Biochemist: How does a small protein grip a surface where aromatic rings sit among acidic side chains? The target is a bacterial cupin type-2 domain-containing protein, and its partner is a 64-residue minibinder.

Target sequence: MNGLTNLFAEIPAEPPEELLQTLLHAPGVRIERIVSFGHASPEGFWYDQETAEWVLLLTGGARLRFEGEEPIDLRSGAFVNIPAHTRHRVEWTDPSQPTVWLAIHYDST

Starting binder: GEEDEREIKEKIRAYVNSLGVKNESLVDVLLKHSLKLGYTGPEDFERFIQDPKFEALLKRLMRR

A model of the two together, with the target as the first chain:
């Protein structure tokens, strides 16, 4: 099977759940594509990750919230660095089109 | 009751911790889901983690 070489290729029109696809996994770093379609974090859920995550929104739209802070509206080209152990959630993703993200998970010592 | 709910929550937490994850909000969401499906006490825990809805939810929330 050929690996994905274009972040906009092979995007289902209406995926029933978020699609996560590891593009690279090496010591200290993992790069993945995420495709959301109206998916949001369940009420009361917060991500709380062991590794840091630099994430870029390539197309679509989302609302990200860090615990205790105002939400951040993200559009194409927006990126955010999420330090390890930083509680955050995705409150909204555009339900009318796919939202494509590039996420880089990395060790931040 | 309240004691049963606390006990099944502890079993859920132990299960999540055994997967290498420490996230209390995940435990809280899983407990809420357990109660919604009718798994309300510690004797129900094994049936809850075998329910296909549990695995689907866990997989979605533990993508990292």
């Amino acid at each position: 099977m050929n690996g994905l070489t274009n972040l906009f290729a092979e995007i289902p029109a209406e995926p029933p759940e978020e699609l996560l696809q590891t593009l690279l996994h090496a010591p200290g770093v993992r790069i993945e594509r995420i495709v959301s379609f109206g998916h949001a974090s369940p009420e009361g859920f917060w991500y709380d990750q062991e590794t840091a995550e630099w994430v870029l929104l390539l197309t679509g739209g989302a609302r990200l919230r860090f615990e205790g802070e105002e939400p951040i509206d993200l559009r194409s080209g927006a990126f955010v660095n999420i330090p390890a152990h930083t509680r955050h959630r995705v409150e909204w993703t555009d339900p009318s089109q796919p939202t494509v993200w590039l996420a880089i998970h990395y060790d931040s010592t | 009751g309240e004691e049963d709910e606390r006990e099944i929550k502890e079993k859920i937490r132990a299960y999540v911790n055994s997967l290498g994850v420490k996230n209390e909000s995940l435990v809280d969401v899983l407990l809420k889901h357990s109660l919604k499906l009718g798994y309300t006490g510690p004797e129900d825990f094994e049936r809850f983690i075998q329910d296909p809805k549990f695995e689907a939810l866990l997989k979605r929330l533990m993508r990292r």

Structural biologist: It has to cover nonpolar surface without stranding charges. All structures and outcomes here are computational predictions, untested by experiment. Each mutant alters the best binder so far, called the reference, and is compared with it.

Biochemist: What does V21→N/E55→K do?

Structural biologist: Neither V21, in a loop, nor E55, in helix 4, steadily touches the target. Predicted affinity is essentially unchanged, so the reference stays. The new residues make no lasting contact either.

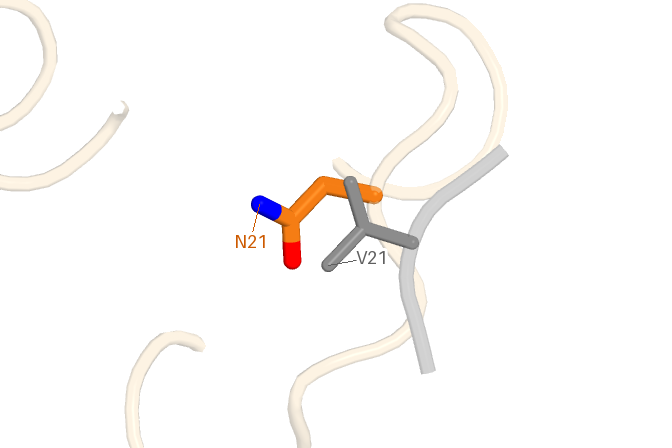
V21→N, with the old side chain gray and the new orange; target residues, blue in close-ups, are too distant to appear. In every panel, a dashed line is a polar contact in that particular model; the text goes by what most predictions agree on, which may be fewer bonds.

Biochemist: And S25→W?

Structural biologist: S25, in helix 2, lies against target F45 and W46 and hydrogen-bonds to the W46 backbone. Computed binding drops sharply. No reliable pose emerges, but tryptophan is probably too bulky for so close an approach.

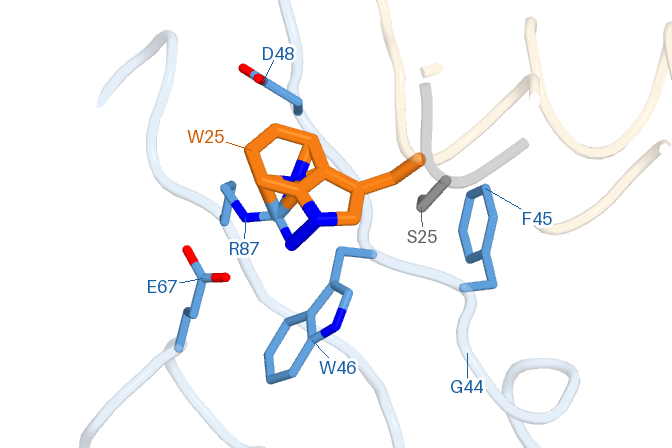
S25→W with target G44, F45, W46 and D48.

Biochemist: What about L61→W/M62→S?

Structural biologist: In helix 4, L61 touches target P42 and F45, while M62 has no steady partner. Predicted affinity increases, and this becomes the reference. W61 covers target S41, P42, F45 and Y47; S62 stays uninvolved. The broader ring likely helps, though this pair alone cannot assign credit.

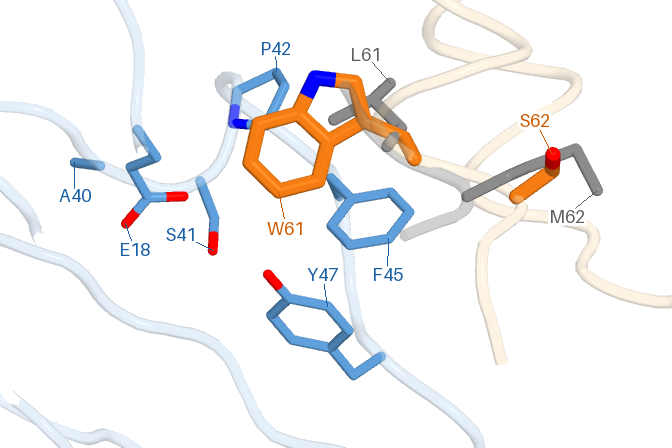
L61→W/M62→S with target S41, P42, F45 and Y47.

Biochemist: How does R60→P fare?

Structural biologist: R60, in helix 4, forms a salt bridge with target E18, rests on L20 and hydrogen-bonds to Y47. The modelled interaction gets weaker. Proline keeps none of this, and binder R63 loses target L20. Lost contacts and helix strain may both contribute.

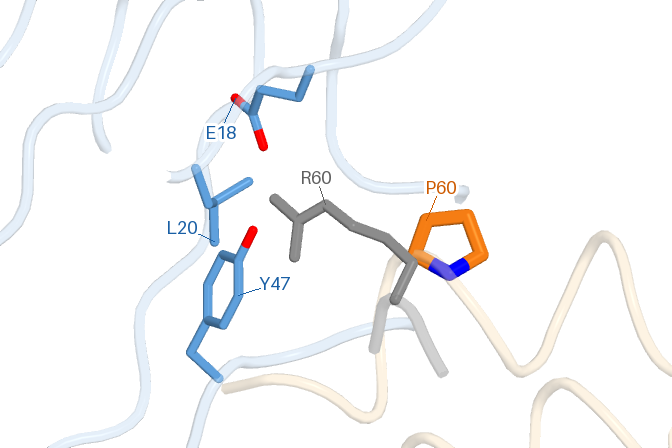
R60→P with target E18, L20 and Y47.

Biochemist: And N23→Q/R64→K?

Structural biologist: Both are loop residues. N23 hydrogen-bonds to the target's W46 backbone; R64 pairs with target E32, touches Q49 and H105, and lies near the positive R30. Predicted affinity decreases greatly. The pose is uncertain, and either replacement could be responsible, perhaps by disturbing polar geometry.

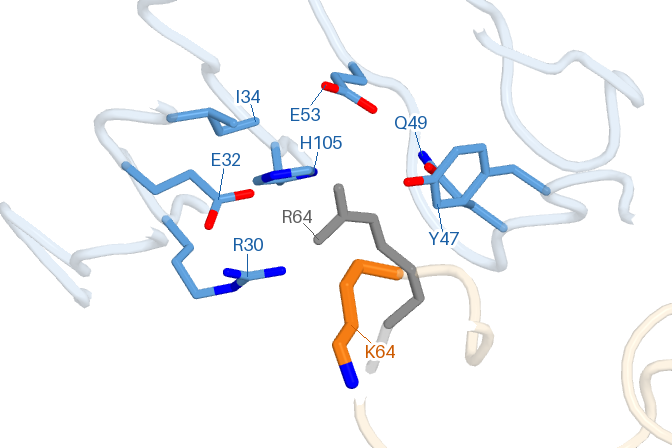
R64→K, overlaid on the earlier pose, with target R30, E32, Q49 and H105.

Biochemist: What happens with H33→E/W61→G?

Structural biologist: H33, in helix 2, has no stable contact, whereas W61 spans target S41, P42, F45 and Y47. Computed binding goes down. E33 finds no partner and G61 only grazes target F45, suggesting the missing ring is the cause.

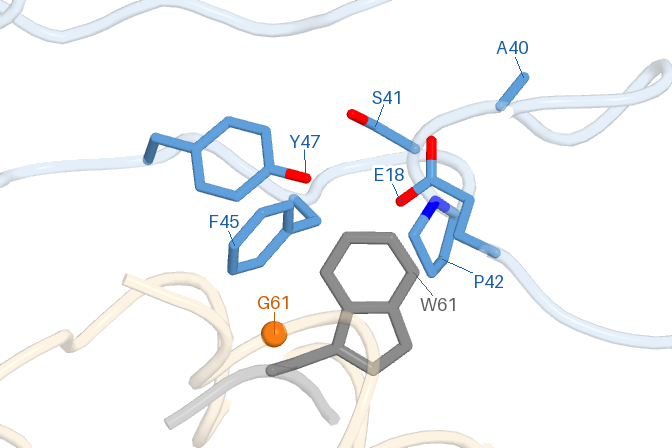
W61→G with target S41, P42, F45 and Y47.

Biochemist: And D4→E/T40→S?

Structural biologist: D4, in helix 1, and T40, in a loop, do not engage the target. The modelled interaction holds steady. Their replacements also stay out of the interface and are not kept.

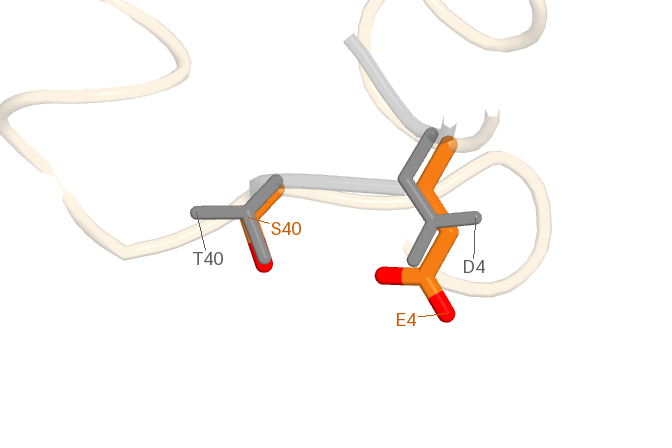
D4→E/T40→S, with no target residue near enough to draw.

Biochemist: What about V16→A?

Structural biologist: V16, in helix 1, has no consistent target contact. Predicted affinity stays about level, so the reference stands. Alanine has none either, and small gains and losses around the binder's C-terminus may offset each other.

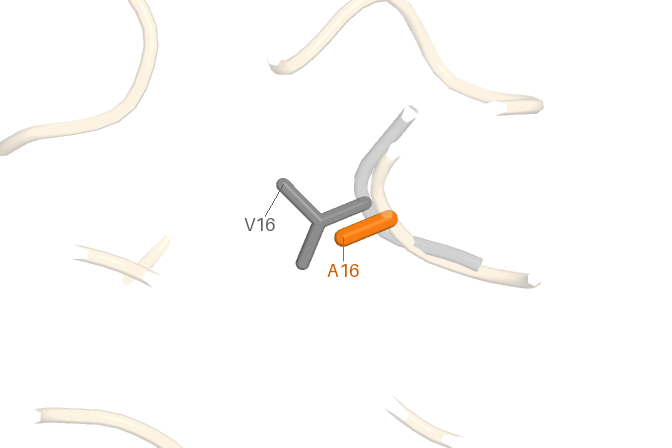
V16→A, with no target residue in range.

Biochemist: And K32→R?

Structural biologist: K32, in helix 2, forms a salt bridge with target E43. Computed binding hardly moves, and lysine stays. Arginine lies against that glutamate and hydrogen-bonds to its backbone, apparently an even trade.

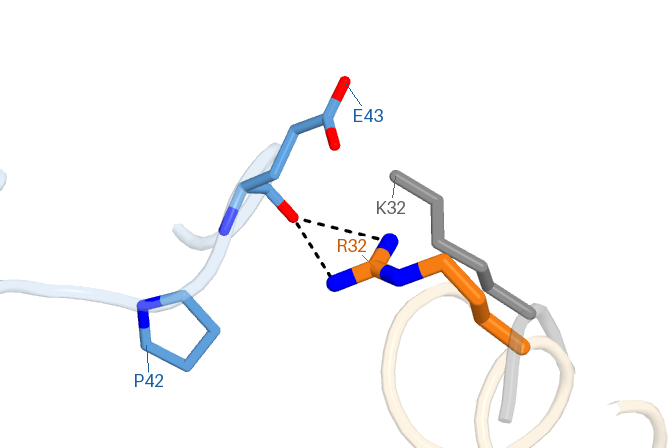
K32→R with target P42 and E43.

Biochemist: What does W61→G do alone?

Structural biologist: It removes the ring covering target S41, P42, F45 and Y47. The modelled interaction weakens. Glycine merely brushes F45, and although binder V29 and R60 find new contacts, they seemingly cannot compensate. This isolates the value of a side chain here, though glycine may also loosen the helix.

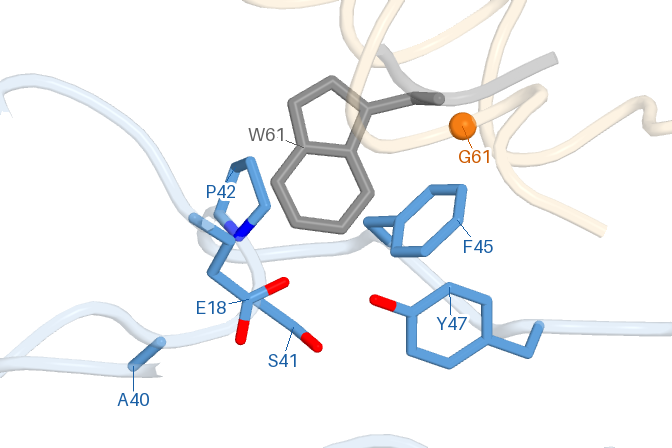
W61→G with target P42, F45 and Y47.

Biochemist: How about K32→H?

Structural biologist: The lysine pairs with target E43. Predicted affinity decreases. Histidine makes no steady contact; shorter and mostly neutral, it probably cannot engage that glutamate as lysine and arginine do.

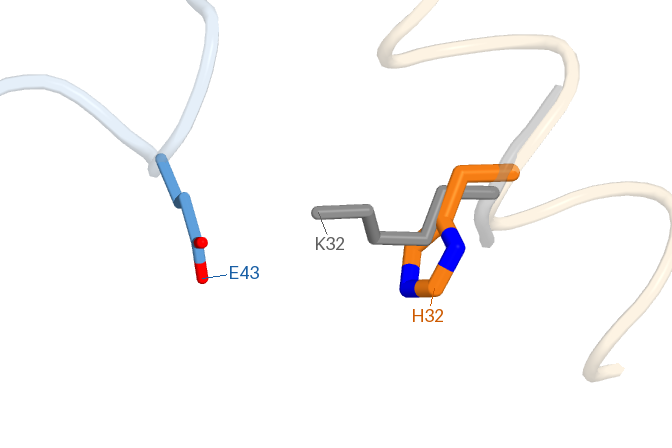
K32→H with target E43.

Biochemist: And L26→P/R60→I?

Structural biologist: L26, in helix 2, rests on target F45, and R60 engages target E18, L20 and Y47. Computed binding falls steeply, leaving no trustworthy pose. Proline may distort the helix and isoleucine cannot make arginine's polar bonds, but their effects cannot be separated.

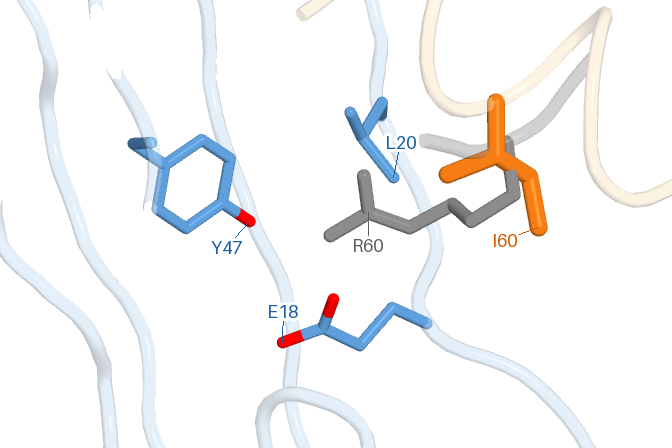
R60→I, overlaid on the earlier pose, with target E18, L20 and Y47.

Biochemist: What does L57→E do?

Structural biologist: L57, in helix 4, lacks a steady target partner. The modelled interaction gets stronger, making this the reference. E57 sits near target E17, a like charge, which does not explain the gain. However, binder R60 gains a salt bridge to target E17 and a hydrogen bond to the E18 backbone, while binder R63's backbone bonds to target R30. These may outweigh the losses, which include binder K32's salt bridge.

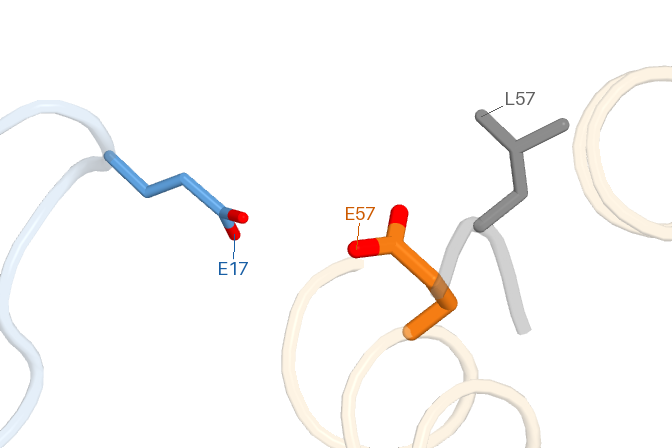
L57→E with target E17.

Biochemist: And D28→N?

Structural biologist: D28, in helix 2, makes no lasting target contact. Predicted affinity is about the same, and the reference stays. Asparagine makes none either, so this charge seems dispensable.

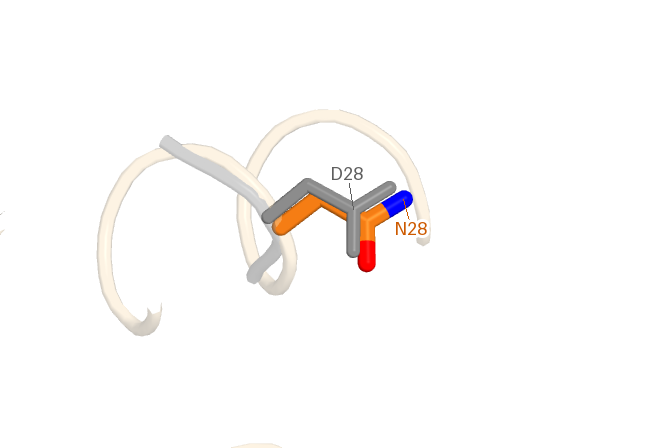
D28→N, with no target residue close enough to show.

Biochemist: What about L26→V/D28→N?

Structural biologist: L26 touches target F45, and D28 has no partner. Computed binding goes up, and both replacements enter the reference. V26 still touches that ring, while N28 remains free. Since D28→N alone is neutral, valine probably drives the gain, alone or with N28, though the contacts do not reveal why.

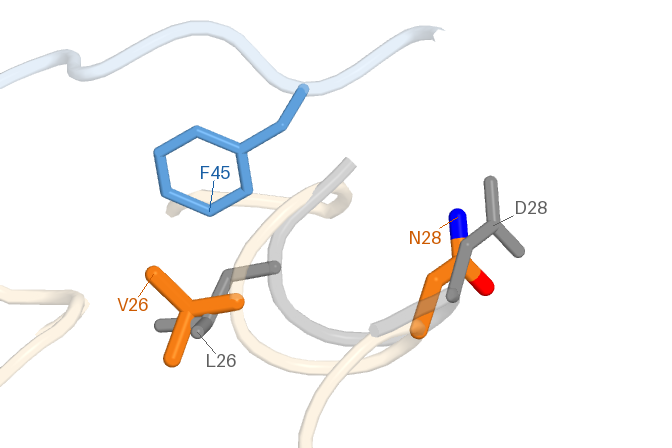
L26→V/D28→N with target F45.

Biochemist: And S25→D/R60→A?

Structural biologist: S25 contacts target F45 and W46; R60 now pairs with target E17, touches L20 and bonds to the E18 backbone. Predicted affinity decreases. D25 keeps target F45 and the W46 backbone bond but loses its packing against W46, while A60 only skims target L20 and Y47. Losing arginine's bonds plausibly hurts, as might adding an acid near an acidic surface.

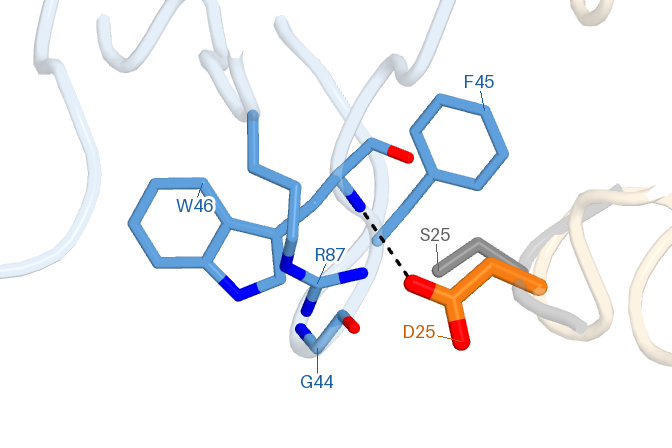
S25→D with target G44, F45, W46 and R87.

Biochemist: How does V29→A/E57→D fare?

Structural biologist: V29, in helix 2, leans on target F45, and E57 lies near target E17. The modelled interaction becomes much weaker. A29 still reaches that ring, but D57 has no steady contact. Binder R60 loses its bond to target E18, and binder W61 loses target Y47. Two shorter side chains may let the interface shift, with neither singled out.

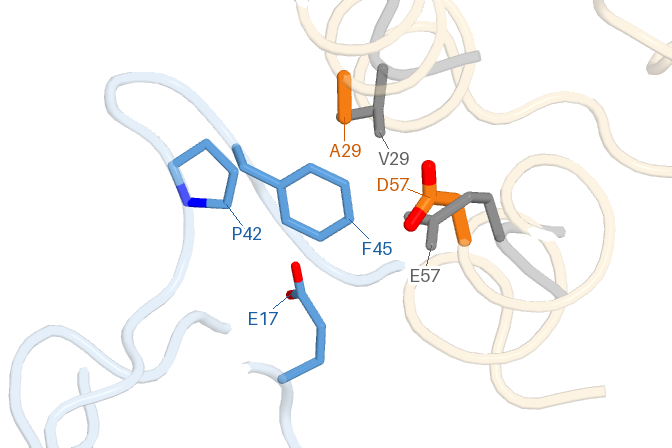
V29→A/E57→D with target E17, P42 and F45.

Biochemist: Which design is best overall?

Structural biologist: The one carrying L26→V/D28→N/L57→E/W61's original replacement, L61→W, and M62→S. Its predicted affinity is far above the starting binder's, and its interface is confidently modelled.

Final binder: GEEDEREIKEKIRAYVNSLGVKNESVVNVLLKHSLKLGYTGPEDFERFIQDPKFEAELKRWSRR

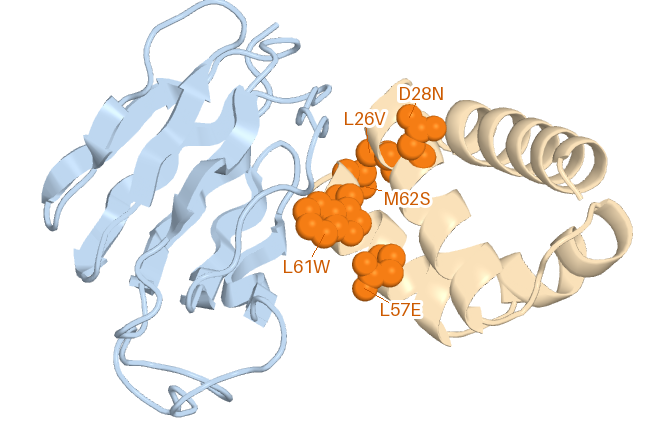
The final complex, with the target pale blue, the binder pale orange and side chains that differ from the start as orange spheres.

Biochemist: So what does this target want from a binder?

Structural biologist: The predictions favor nonpolar cover for target F45, from valines at binder positions 26 and 29 and a tryptophan at 61 that also reaches target P42 and Y47. They favor compact polar residues, binder N23 and S25, bonding to the target's W46 backbone. Around this core, long positive side chains meet the acids: binder K53 and R60 pair with target E17, and binder R63 with target E32 and E53. Glutamate is preferred to leucine at binder position 57, possibly for indirect reasons.

In the binder, the predictions argue against a bulky ring at 25, histidine at 32, proline at 60 and glycine at 61. Even conservative pairs of replacements at the interface can cost much predicted affinity, whereas mutants confined to positions away from it change little.